Nanobody variants against a bacterial DUF5666 domain-containing protein

The target is a bacterial DUF5666 domain-containing protein.

Target sequence: MTRRHVWILLAGAAALAVSGAGRAHHSFQATYDEEAEPIEIEGVVKELVWRNPHSFLRVDVTEADGSVETWVLEWASINQLSEAQLTRTTLLPGQQIVASGLPPRDSGYNRLLLREVTRPSDGWAWRGRVR

Starting nanobody, numbered sequentially along the chain: QVQLQESGGGLVQPGGSLRLSCAASGRTFNILYMSWFRQAPGKEREFVATAYDDGDSLFYADSVQGRFTVSRDNAKNTVYLQMNSLKPEDTAVYYCAIDLFEEGSLDYDYWGQGTQVTVSS

Predicted structure:
């Protein structure tokens, strides 16, 4: 019977978890549908907006009718991106990219909470969770 | 249009506390970030803290982490800044700013007039 050992371990872990659990995670559930499947877009970088609390990637997407729509991809903070070795010049206007992320709850907006972005020309990629 | 009204600034001794408030009125839906900035004399405006639209996701500048607490009341469209353990270097005009969900730009969409905080020995 191993339940006695499990109880002792759980009690210790619970004490440590309480001390460290605070404000480590962000929730975007009021704005983005965190339960939806990520959607993918393909387009041309218009601008990398390098700022806190979150950076943004603006992308021009050509629609089937030939019109161009700008999408706004919410990215991580300057500190989080810098830890992943990104800089304000990592993605430059004119570069082709493929991105995926969570859709907004209001589907009338061209906006994503970014989960992955790739640059096919050289194989550069980022995948992560925006905090 | 949106209008922002800050309040709660004043003169305080080092080690003291102040609580700032900023209420948004007018078009108040799709406010993604409610943020605090400050500008000291002769310095550029700098970021202080942000509350996200869920009211639970918070972000702080390193210089204020652990001393300041931002909070947001979505029912009142109001953001608060509790400033504890104040230091002379916290002396500045404090500005409230909001960012709308759809823009994603370098600049915040709307700014308040500012409230003066002075920490003097």
């Amino acid at each position: 019977m191993t339940r006695r050992h499990v109880w002792i371990l759980l009690a210790g872990a619970a004490a440590l978890a309480v001390s460290g659990a605070g404000r480590a995670h962000h929730s975007f559930q009021a704005t983005y549908d965190e339960e939806a499947e990520p959607i993918e877009i393909e387009g041309v970088v218009k601008e990398l907006v390098w700022r806190n609390p979150h950076s943004f990637l603006r992308v021009d997407v050509t629609e089937a009718d030939g019109s161009v729509e700008t999408w706004v991809l919410e990215w991580a903070s300057i500190n989080q991106l810098s830890e992943a070795q990104l800089t304000r010049t990592t993605l430059l206007p004119g570069q082709q990219i493929v991105a995926s992320g969570l859709p907004p709850r209001d589907s009338g907006y061209n906006r994503l909470l970014l989960r992955e972005v790739t640059r096919p020309s050289d194989g550069w990629a980022w995948r992560g969770r925006v905090r | 249009q949106v209008q922002l009204q800050e309040s709660g600034g004043g003169l305080v001794q080092p080690g003291g506390s102040l609580r700032l408030s900023c209420a948004a009125s007018g078009r108040t839906f799709n406010i993604l970030y409610m943020s605090w900035f400050r500008q000291a004399p002769g310095k550029e405006r700098e970021f202080v803290a942000t509350a996200y639209d869920d009211g639970d996701s918070l972000f702080y500048a390193d210089s204020v982490q652990g001393r300041f607490t931002v909070s947001r009341d979505n029912a009142k469209n109001t953001v608060y800044l509790q400033m504890n353990s104040l230091k002379p270097e916290d002396t500045a005009v404090y500005y409230c700013a909001i960012d709308l969900f759809e823009e994603g730009s370098l600049d915040y969409d709307y700014w308040g007039q500012g409230t003066q905080v002075t920490v003097s020995s």

Every structure and every effect on binding described here is computed, not measured, and rests on how the predicted interface is judged.

The first variant has isoleucine in place of both Ser105 and Leu106 in the binder's CDR3. Should these changes be adopted, the target is predicted to be held more weakly. Neither sequence can be placed on the target with confidence, so contacts cannot explain the difference. The starting nanobody remains the parent sequence.

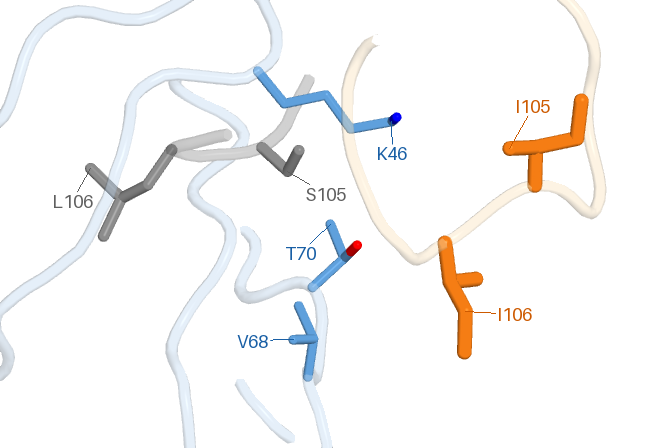
Isoleucines in place of Ser105 and Leu106, with the old binder laid onto the new pose, showing old side chains in gray, new ones in orange and target Lys46, Val68 and Thr70 in blue. Throughout, dashed lines are the polar contacts of just the one model drawn; the text counts only contacts that most of the models share.

Tyrosine in place of Leu32 in CDR1, with glycine in place of Ser105 in CDR3 — predicted call: better. The binder now takes up a defined position. Its Tyr32 rests against target Thr31 and Glu74 and hydrogen-bonds to the glutamate, which a leucine side chain cannot do, while Gly105 only grazes target Phe56. The changes arrive together, so neither can claim the gain alone. Both enter the parent sequence.

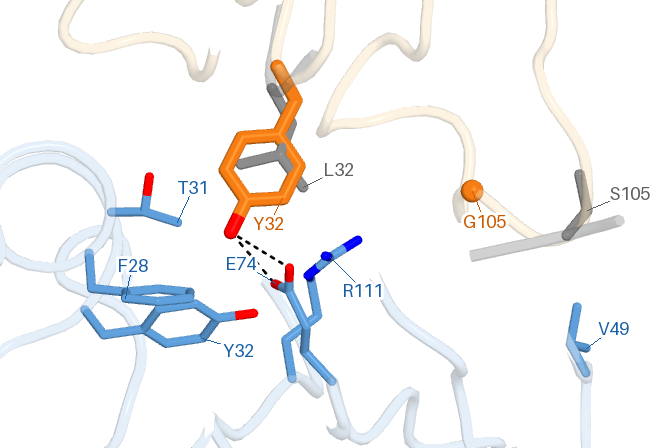
Tyrosine in place of Leu32 and glycine in place of Ser105, with target Phe28, Thr31, Tyr32, Val49, Glu74 and Arg111.

With tyrosine in place of Phe101 and glycine in place of Asp107, both in CDR3, the modelled association with the target seems to deteriorate sharply. In the parent, Phe101 lies against target Thr31 and Tyr109 and makes a backbone hydrogen bond to Arg111, while Asp107 just reaches target Arg51. The variant has no reliable placement. The added hydroxyl may fit poorly, or another glycine may leave the loop too flexible. Neither change is kept.

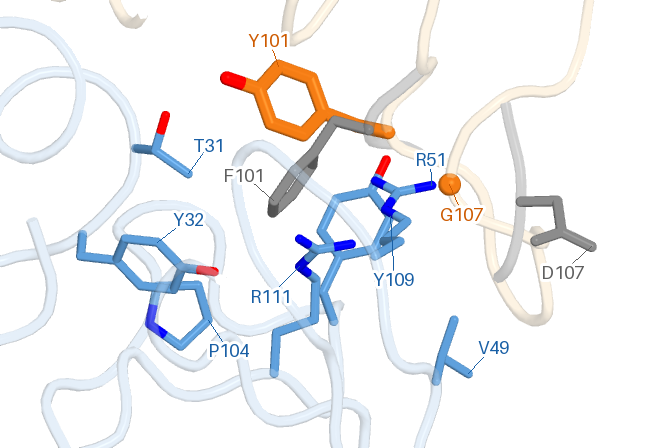
Tyrosine in place of Phe101 and glycine in place of Asp107, laid onto the earlier pose, with target residues including Thr31, Arg51, Tyr109 and Arg111.

Should leucine be adopted in place of Gly104 in CDR3, the target is expected to be held far more tightly. The glycine only brushes target Val72 and Arg111, whereas the leucine packs against Phe56 and Arg111. It probably fills open space, pairing its hydrophobic surface with the aromatic ring and the arginine's aliphatic stem. Elsewhere, binder Tyr52 and Asp53 gain contact with target His26, and binder Tyr32 stops packing on target Thr31. Binder Tyr33 leaves target Phe56 and trades its hydrogen bond to His54 for packing. Leu104 joins the parent sequence.

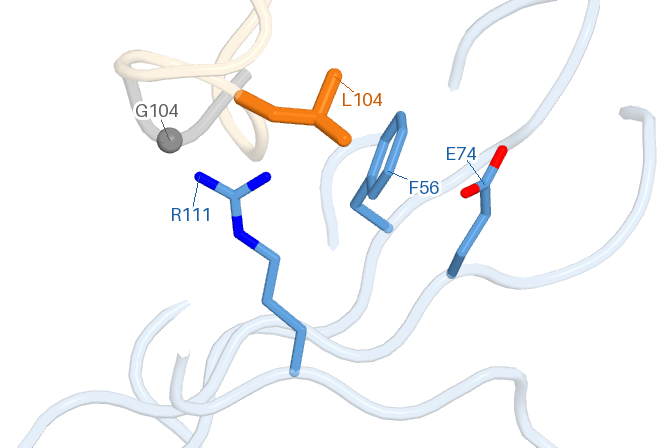
Leucine in place of Gly104, with target Phe56, Glu74 and Arg111.

Phenylalanine in place of Leu58 in CDR2 — computed call: better. The leucine makes only a glancing contact with target Ala24, and the phenylalanine has no consistent partner, so direct contacts do not explain the gain. Binder Tyr33 now packs against target Glu74, which suggests an indirect effect on how the loops sit. Phe58 is carried forward.

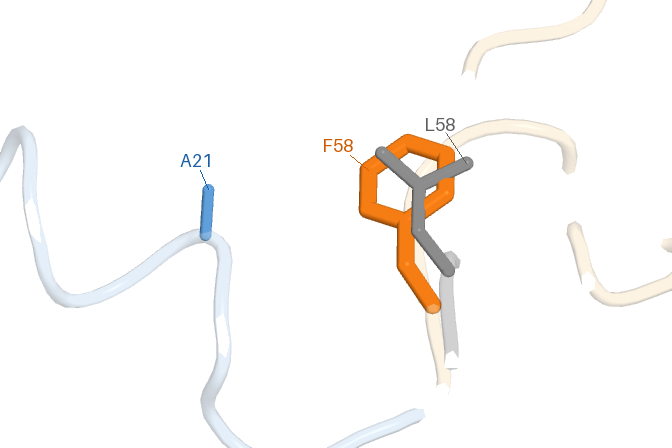
Phenylalanine in place of Leu58, with target Ala21.

With valine in place of Tyr108 in CDR3, predicted binding falls off steeply. The tyrosine lies along target Arg51 and hydrogen-bonds both to it and to the backbone of Asn52. Valine, short and without a polar group, scarcely reaches the arginine. Packing is also lost between binder Tyr33 and target Glu74, and between binder Tyr52 and target Pro53. The site appears to need tyrosine's reach and hydroxyl, and the parent sequence stands.

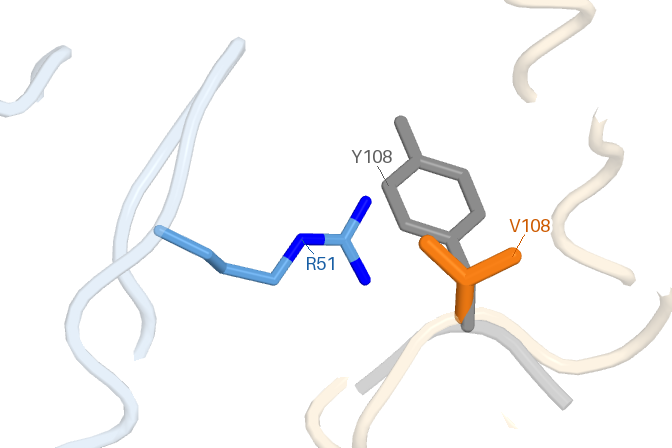
Valine in place of Tyr108 near target Arg51, with the old binder laid onto the new pose.

Should leucine return in place of Tyr32 in the binder's CDR1, the model predicts a tighter hold on the target. The tyrosine's hydrogen bond and packing with target Glu74 disappear, leaving a leucine that just skims Thr31, and binder Tyr33 no longer rests on target Pro53. These losses do not account for the improvement, but they show that a residue can make a hydrogen bond and still be the poorer choice. The parent sequence takes back Leu32 and retains Gly105.

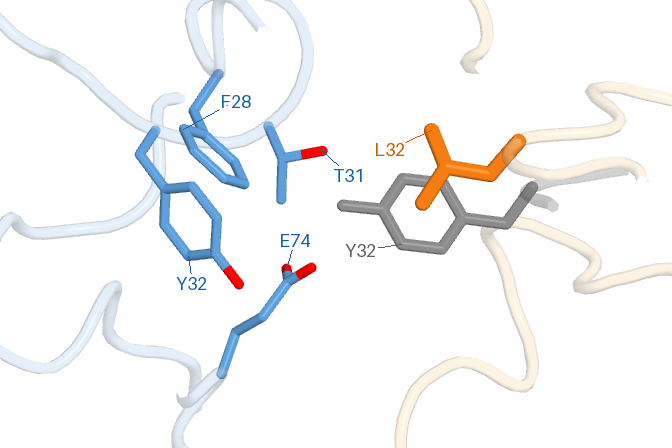
Leucine in place of binder Tyr32, with target Phe28, Thr31, Tyr32 and Glu74.

Asparagine in place of Tyr52 in CDR2 — predicted call: far worse. The tyrosine both packs against and hydrogen-bonds to target His54, while the asparagine finds no lasting contact. An amide can form hydrogen bonds too, but it probably lacks the length and flat aromatic surface needed to meet the histidine. Tyr52 stays.

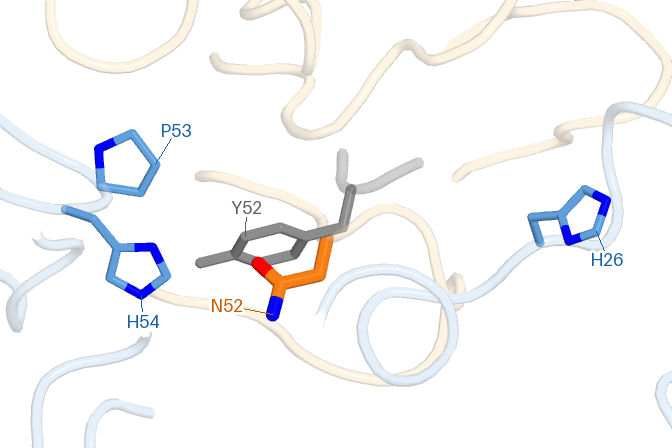
Asparagine in place of Tyr52, with target His26, Pro53 and His54.

With asparagine in place of Asp99 and tyrosine in place of Phe101, both in CDR3, the computed association seems to weaken greatly. The parent's Asp99 forms a salt bridge with target Arg51, which a neutral amide cannot reproduce, and Phe101 sits against target Thr31 and Tyr109. The variant no longer docks in a dependable way. Tyr101 has now appeared in two poor variants, but never alone, so its share of the blame is uncertain. The parent sequence is unchanged.

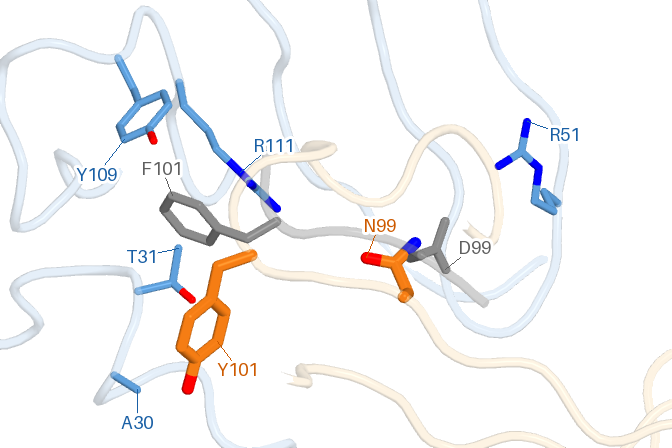
Asparagine in place of Asp99 and tyrosine in place of Phe101, with target Ala30, Thr31, Arg51, Tyr109 and Arg111.

Should isoleucine be adopted in place of Tyr52 in CDR2, the target is predicted to be held far more weakly. The variant's placement is too uncertain to read contacts from. Since both polar asparagine and hydrophobic isoleucine fare badly here, target His54 likely favors tyrosine's combination of ring and hydroxyl. The change is dropped.

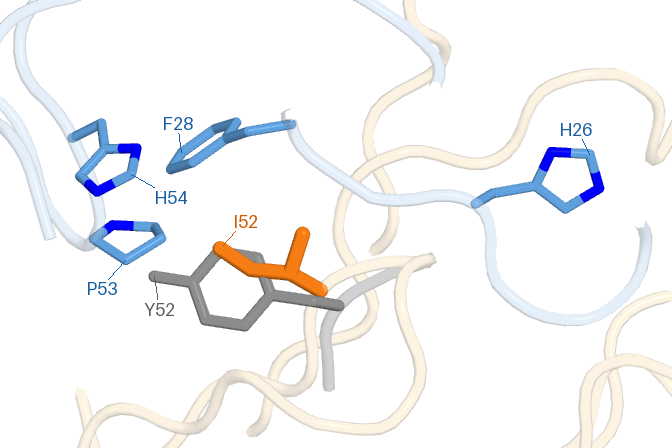
Isoleucine in place of Tyr52, with target His26, Phe28, Pro53 and His54.

Valine in place of Gly105 in CDR3 — modelled call: far worse. The glycine lightly touches target Val49, Phe56, Arg58 and Val72, yet valine makes no stable contact with this largely hydrophobic patch. Binder Tyr108 loses its hydrogen bond to target Arg51, and binder Tyr33 and Phe47 lose their packing on target Glu74 and Pro53, respectively. A branched side chain may not suit the space or the loop's backbone shape. Gly105 remains.

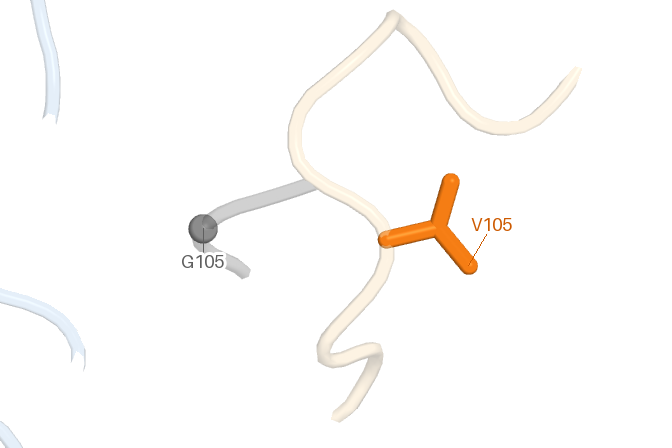
Valine in place of Gly105, with the old binder laid onto the new pose and no target residue close enough to draw.

With tryptophan in place of Ser57 in CDR2, the predicted association deteriorates markedly. The serine sits at the fringe of target His25, His26 and Ser27, whereas the tryptophan presses against Ser27, Phe28, Pro53, His54 and Arg131. Binder Tyr33 gains contacts with target Pro53 and His54, but binder Tyr52 gives up both its hydrogen bond and its packing with His54 and meets Phe28 instead. The bulky ring probably displaces an interaction worth more than those it adds. The parent keeps Ser57.

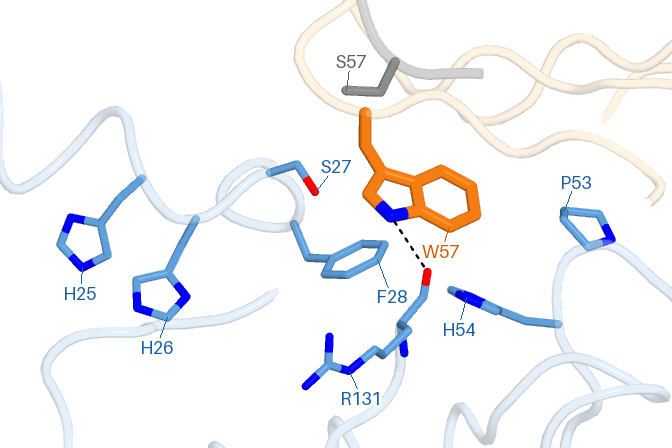
Tryptophan in place of Ser57, with target His25, His26, Ser27, Phe28, Pro53, His54 and Arg131.

Should lysine be adopted in place of Gly105 in CDR3, a much weaker hold on the target is expected. The lysine makes a backbone hydrogen bond to target Arg51, but the binder shifts, and its Leu106 and Tyr108 lose their own hydrogen bonds to that arginine. Binder Tyr33 moves its packing from target Glu74 to Pro53. A positive charge near target arginines may hurt, though the poor result with neutral valine points more toward a need for glycine's small size or flexibility. The change is not kept.

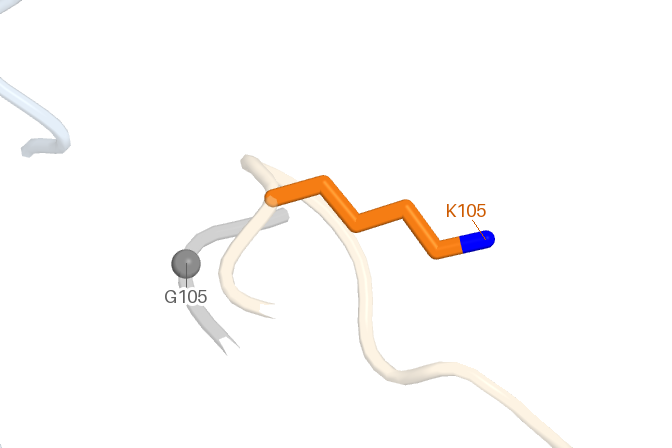
Lysine in place of Gly105, with the old binder laid onto the new pose and no target residue within drawing range.

Serine in place of Thr50 in CDR2 — computed call: far worse. Both residues pack against target Pro53, yet the binder moves. Its Tyr52 leaves target His54 for a hydrogen bond to Thr31, its Phe59 comes away from target Ser77, and its Tyr33 picks up target Pro53 and His54. Threonine's extra methyl group may brace the neighboring aromatic side chains. Thr50 is retained.

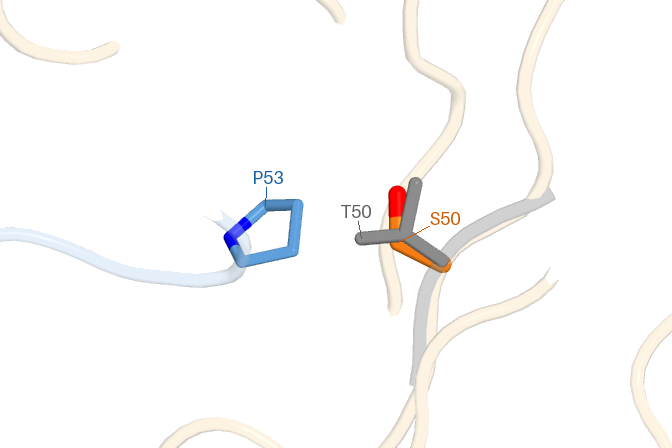
Serine in place of Thr50 beside target Pro53, with the old binder laid onto the new pose.

With leucine in place of Phe59 in CDR2, the modelled association seems to deteriorate. The phenylalanine spans target Pro53 and Ser77, while the leucine reaches only the proline, probably because it is smaller. Binder Tyr33 again settles against target Pro53. The parent sequence keeps Phe59.

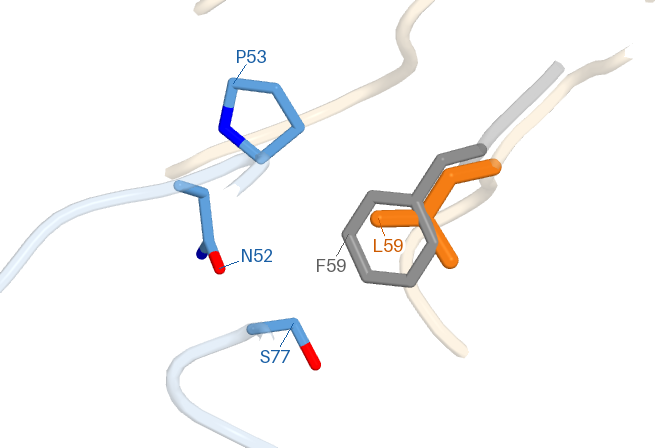
Leucine in place of Phe59, with target Asn52, Pro53 and Ser77.

The best design overall has phenylalanine in place of Leu58, leucine in place of Gly104 and glycine in place of Ser105. It is predicted to bind far better than the starting nanobody, and its interface is modelled with confidence.

Final sequence: QVQLQESGGGLVQPGGSLRLSCAASGRTFNILYMSWFRQAPGKEREFVATAYDDGDSFFYADSVQGRFTVSRDNAKNTVYLQMNSLKPEDTAVYYCAIDLFEELGLDYDYWGQGTQVTVSS

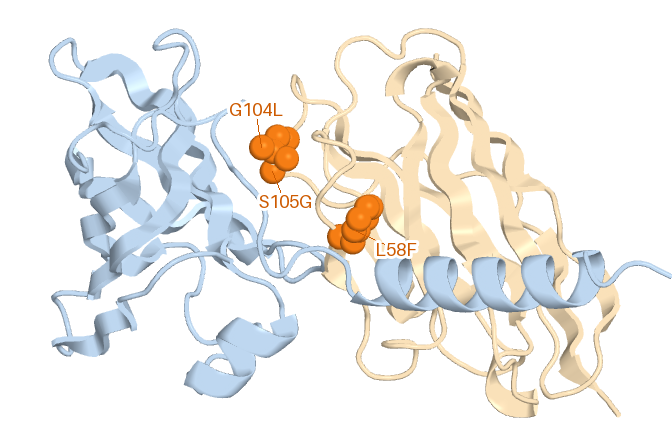
The whole final complex, with the target in pale blue, the binder in pale orange and the side chains that differ from the start as orange spheres.

The predictions favor a binder that surrounds the target loop from Arg51 to His54. Target Arg51 is met by an acidic Asp99, the backbone of Leu106 and a long, hydrogen-bonding aromatic in Tyr108. Target Pro53 is covered by framework Phe47, Thr50 and Phe59, and target His54 pairs with Tyr52. Beyond this loop, binder Tyr33 hydrogen-bonds to target Glu74, Phe101 lays a nonpolar ring on target Thr31 and Tyr109, and Leu104 supplies hydrophobic bulk against target Phe56 and Arg111. The predictions also prefer glycine at binder position 105, leucine at 32 and phenylalanine at 58, although these make little or no direct contact.

They disfavor smaller side chains at binder positions 50, 52, 59 and 108, valine or lysine at 105, and tryptophan at 57, as well as tyrosine at 101 combined with the loss of Asp99 or Asp107. New contacts seem a poor trade when they loosen the modelled hold on target Arg51 or pull binder Tyr52 away from target His54.